Engineer: How does a small helical binder cover a site rich in methionines and phenylalanines while accommodating the charged groups among them? The target is a GST N-terminal domain-containing protein from Stentor coeruleus.

Target sequence: MSDLTIYGNILSQPVRSVVEFCKLSNIQYTHKDLHPMKGEHLTEEYSKINPFQEIPAIVHDGYNVWESAAIVPYLADSYNVDNQWYPKDIKIRARINAYLHWHHQGVRAVITNYIRQKIAGPKFFGAPELTPETEAPLRAKLNEWFETFTWMLSETHYAARTQTATVADLFAFNEIECIYLLQVDISAYPAIKTWYDEIAAIPAVHEATAAAQEIIKAMMSS

Starting minibinder: SSELLEEVEELLEELSEGGKAEAAEEAQKEGKRAMVLIMMFGSSDWYDEFLKYQIKKIKEILQ

Analyst: The binder meets it mainly through its second and third helices. All structures and binding effects here come from computation, not measurement. Each variant is compared with its parent, the best design so far.

Engineer: K32, in binder helix 2, rests against target M37. What does K32R do?

Analyst: It is predicted to bind better and becomes the parent. Arginine hydrogen-bonds to target S222, including its backbone, probably helped by its longer reach and extra donors.

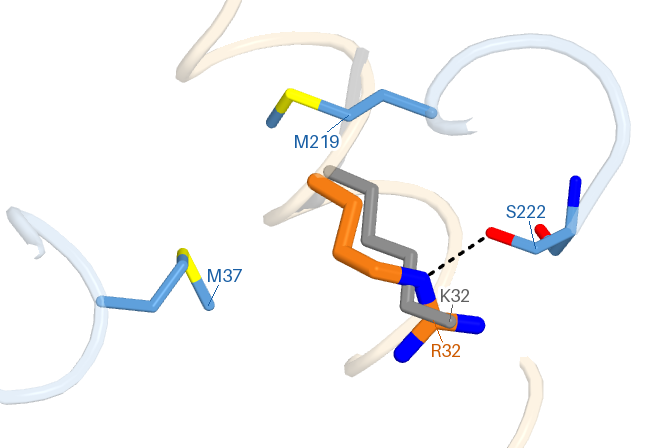
K32R is shown near target M37, M219 and S222, with the old side chain gray, the new one orange and target residues blue. Each close-up shows one of several predicted models, with close polar atoms joined by dashes; only those that persist from model to model count as bonds in the text.

Engineer: And R33I/G42K? R33 lies against target F124 and M220, while loop residue G42 grazes target E54.

Analyst: This variant underperforms badly in silico, with no reliable bound arrangement. Losing arginine's reach or crowding the loop could be responsible.

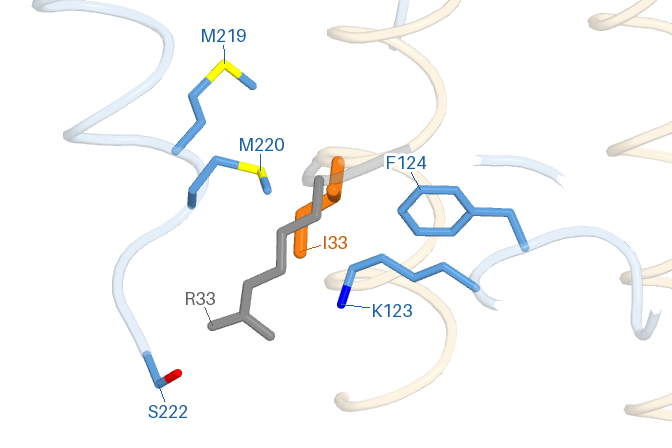
R33I is shown with target F124, M219 and M220.

Engineer: V36 sits against target I216 and M219. What about V36A?

Analyst: It is predicted to bind worse. Alanine keeps only M219, and binder L37 loses target I119. A single methyl seems too small for this hydrophobic patch.

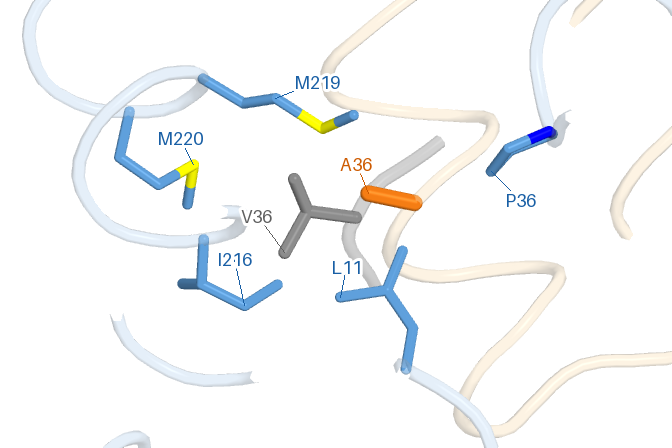
V36A appears beside target I216, M219 and M220.

Engineer: In L5F/L37F, helix 1's L5 skims target M37, K38 and G39, and L37 contacts target I119, A120 and F124. What happens?

Analyst: The pair outperforms the parent in silico and is kept. F5 settles against K38, and F37 trades A120 for target I115. The rings may fill space better, though neither can be credited alone.

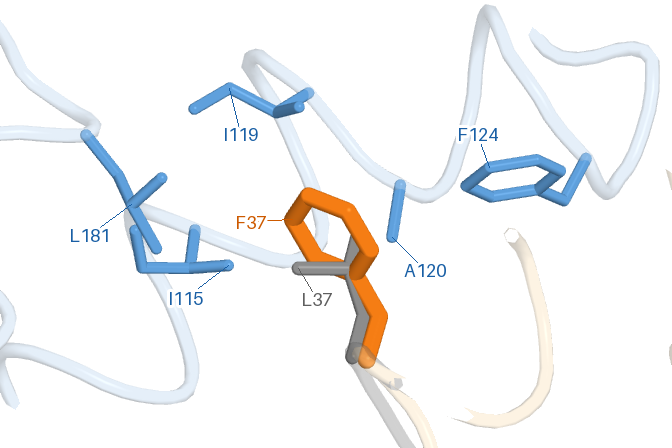
L37F is drawn among target I115, I119, A120 and F124.

Engineer: F41 touches target I115, C178 and L181. How does F41I fare?

Analyst: Predicted binding is worse. Isoleucine retains only I115, and several other helix 2 contacts disappear. The ring probably spans a gap that the shorter, branched chain cannot.

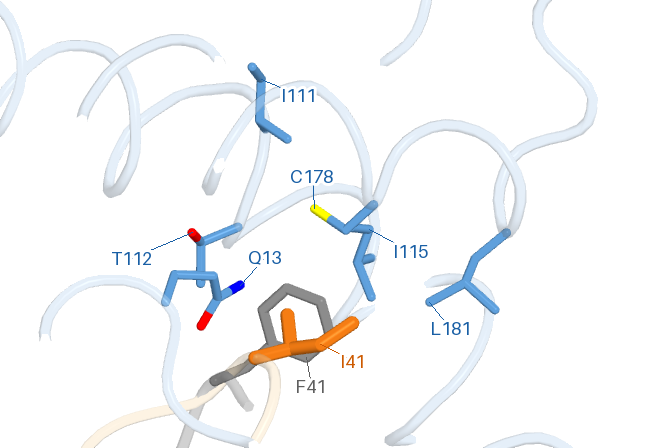
F41I is shown with target I115, C178 and L181.

Engineer: What of F37A/M40W? F37 meets target I115, I119 and F124, and M40 meets target L11 and I216.

Analyst: It is predicted to bind far worse, and no dependable complex emerges. Alanine may leave a cavity, tryptophan may not fit, or both.

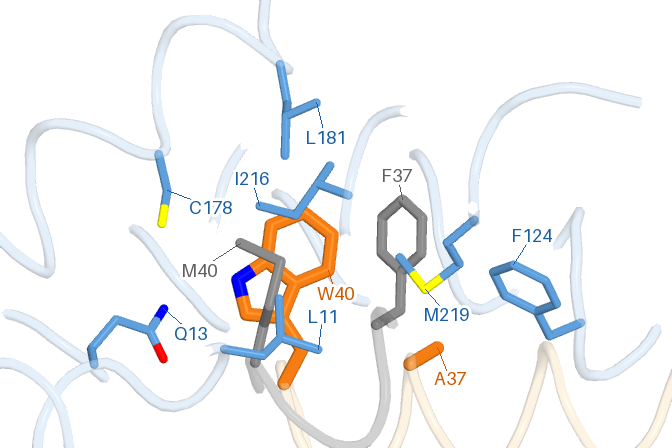
F37A/M40W appears with target L11, F124 and I216.

Engineer: In helix 3, Y47 leans on target L42. What does Y47Q give?

Analyst: It underperforms by a wide margin in silico. Glutamine hydrogen-bonds to target H41 but leaves L42, suggesting that this polar contact cannot replace the ring's packing.

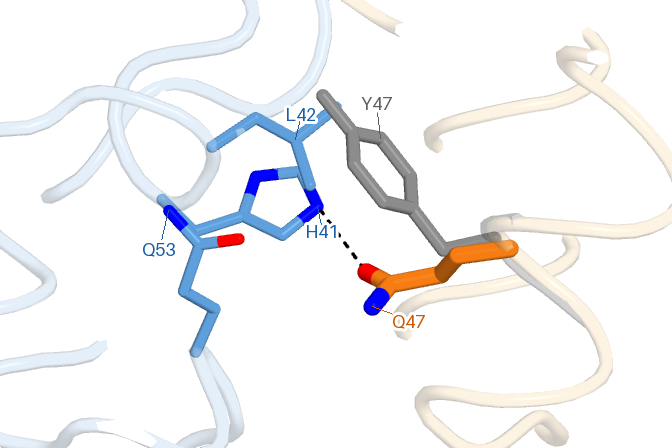
Y47Q is shown near target H41 and L42, with the old binder laid onto the new pose.

Engineer: And R32W/E49Q? In this parent, R32 only brushes target M37 and M219. E49 touches target F125 and forms a salt bridge with target R116.

Analyst: The variant is predicted to bind worse. W32 lies against target M37, A218 and M219, while Q49 keeps F125 without the salt bridge. Losing that charge pair may outweigh the added packing, although binder V36 also loses contacts.

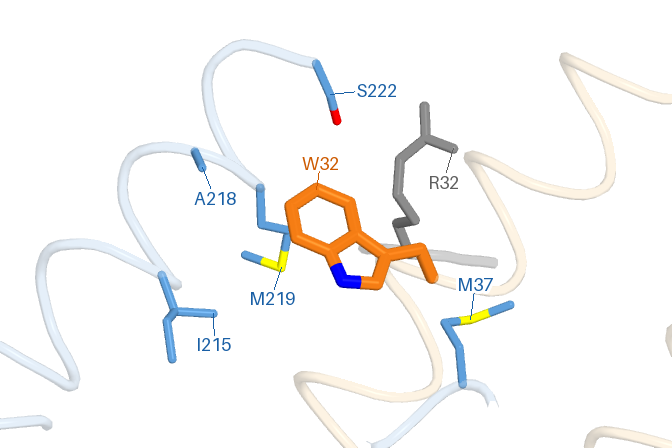
R32W is drawn beside target M37, A218 and M219.

Engineer: How about E30L/R33N? Both original residues touch target F124, and R33 also contacts target M220 and hydrogen-bonds to its backbone.

Analyst: In silico, it underperforms. Both new residues still touch F124, but N33 loses M220 altogether, probably because asparagine is too short.

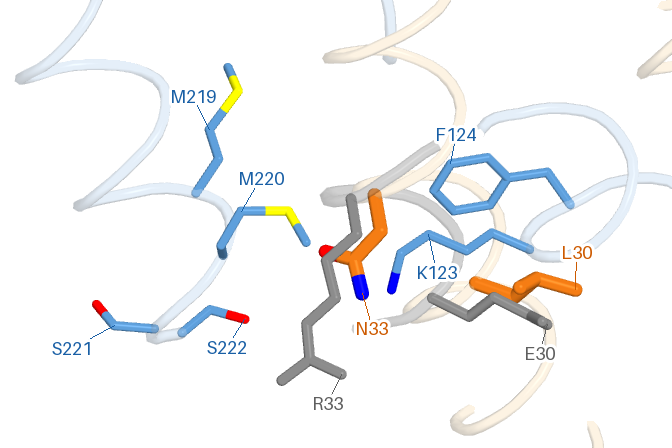
E30L/R33N appears with target K123, F124 and M220.

Engineer: F5 rests on target K38, and M35 on target P36 and M37. What does F5Q/M35D do?

Analyst: It is predicted to bind much worse. Q5 hardly reaches K38, while D35 stays against M37 and hydrogen-bonds to its backbone. Partly burying a carboxylate could be costly, as could removing the ring.

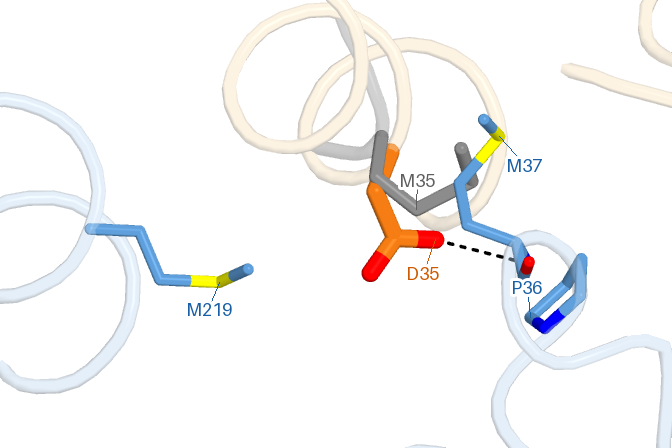
M35D is shown against target P36 and M37.

Engineer: What about F41I/F50R? F41 contacts target I115, C178 and L181, and F50 contacts target F124 and F125.

Analyst: Predicted binding is about the same, so the parent stays. I41 holds I115 and C178, while R50 keeps both phenylalanines and hydrogen-bonds to the F124 backbone. Since F41I alone underperforms, F50R plausibly compensates.

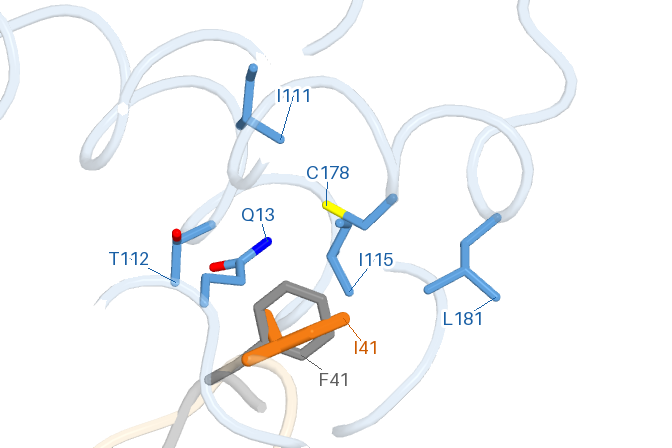
F41I is drawn among target I115, C178 and L181.

Engineer: And R32L/Y53L? R32 grazes target M37 and M219, while Y53 covers target F124, F125 and G126.

Analyst: This pair underperforms in silico. L32 contacts both methionines, but L53 reaches only F125. Reduced coverage of the aromatic patch is a likely cost, though the mutations are not separated.

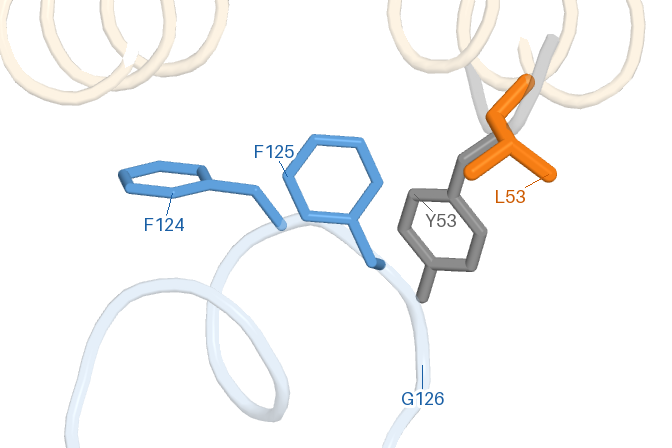
Y53L appears beside target F124, F125 and G126.

Engineer: R32L/F37W combines that same mutation at 32 with one at F37, which touches target I115, I119 and F124. What follows?

Analyst: It is predicted to bind far worse. L32 again meets both methionines, and W37 adds target L181, yet binder V36 loses target I216 and M220, as in the previous variant. The indole may be too bulky, but the contacts don't explain the size of the drop.

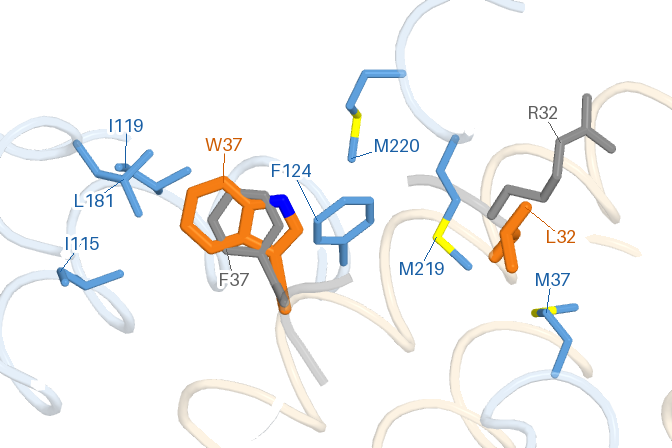
R32L/F37W is shown with target M37, I115, F124 and L181.

Engineer: W46 spans target T112, R116, A120 and F125, and F50 meets target F124 and F125. How does W46K/F50L do?

Analyst: It underperforms severely in silico. K46 scarcely touches F125, L50 loses F124, and binder E49 loses its salt bridge. Less aromatic surface and a positive charge near R116 could both contribute.

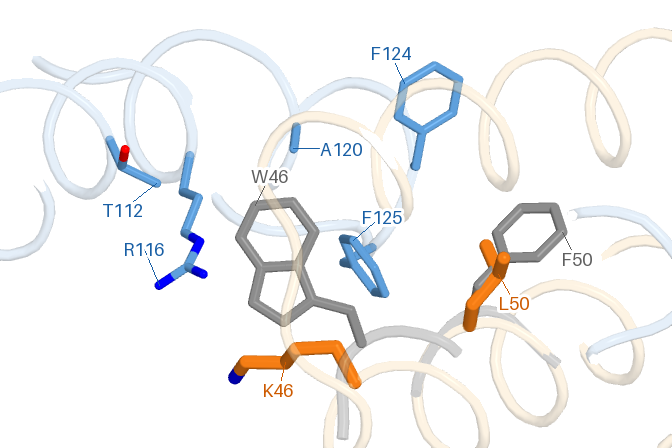
W46K/F50L is drawn with target R116, A120, F124 and F125.

Engineer: What about E30L/R33Q? Again, both original residues touch target F124, and R33 also holds target M220.

Analyst: This variant is predicted to bind better and becomes the parent. Both residues keep F124, and Q33 preserves the M220 packing and backbone hydrogen bond while adding a bond to target K123. Only a methylene separates this from E30L/R33N, so reach at 33 appears important. The contribution of L30 is unresolved.

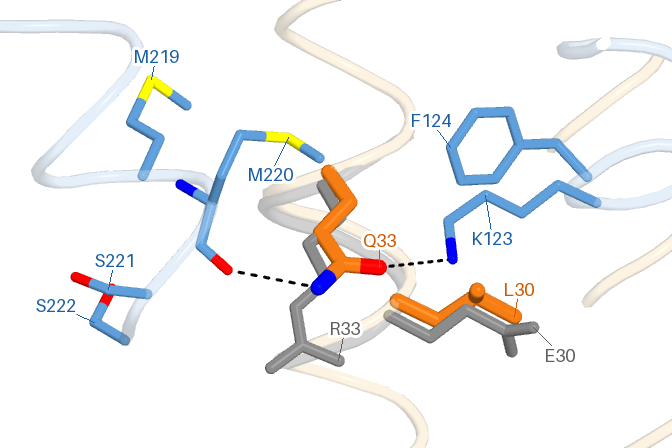
E30L/R33Q appears with target K123, F124 and M220.

Engineer: K29 lightly brushes target M220 and S222. What does K29R change?

Analyst: It performs about the same in silico and is not kept. R29 rests on S222, a peripheral contact that seems to add little.

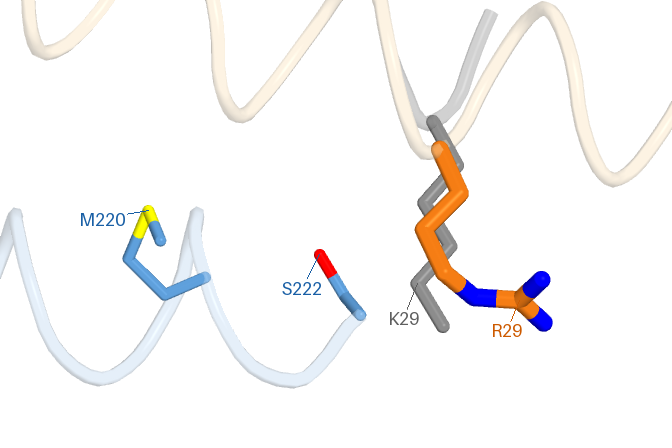
K29R is shown near target M220 and S222.

Engineer: And A24Y/K52R? Neither A24 in helix 2 nor K52 in helix 3 has a consistent target contact.

Analyst: The pair outperforms the parent in silico and is kept. Neither new residue steadily touches the target. Binder Y47 gains a hydrogen bond to the target's P36 backbone and loses target G39, but the contacts offer no clear explanation.

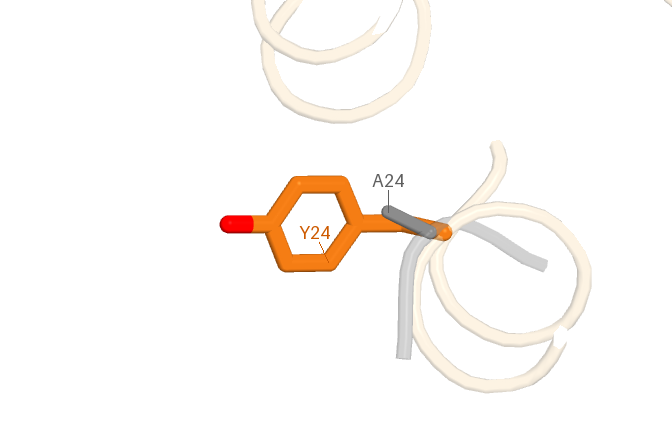
A24Y is shown with no target residue close enough to draw.

Engineer: Which design is best overall?

Analyst: The one carrying L5F/A24Y/E30L/K32R/R33Q/L37F/K52R, which is predicted to bind far better than the start, with a confidently modelled interface.

Final sequence: SSELFEEVEELLEELSEGGKAEAYEEAQKLGRQAMVFIMMFGSSDWYDEFLRYQIKKIKEILQ

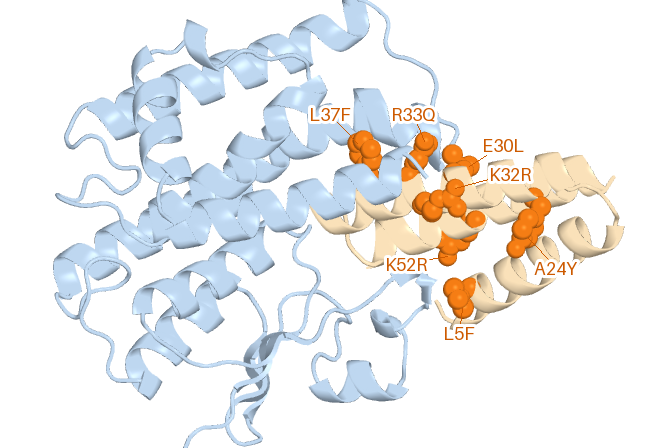
The whole final complex shows the target in pale blue and the binder in pale orange, with mutated side chains as orange spheres.

Engineer: What does this target want from a binder?

Analyst: The predictions favor a closely fitted hydrophobic face. On helix 2, M35, V36, M39 and M40 cover the target's surface around L11, P36 and M219, while phenylalanines at 37 and 41 meet target I115 and L181. On helix 3, W46, F50 and Y53 surround the target's F124 and F125 patch, though arginine appears workable at 50, and Y47 supplies a ring for target L42.

At the edges, they favor polar side chains long enough to reach a partner: arginine at 32 for target S222, glutamine at 33 for target M220, and probably glutamate at 49 for target R116. They disfavor shrinking V36 or removing the ring at 41 or 47 alone. Paired mutations also suggest avoiding alanine or tryptophan at 37, aspartate at 35 and lysine at 46.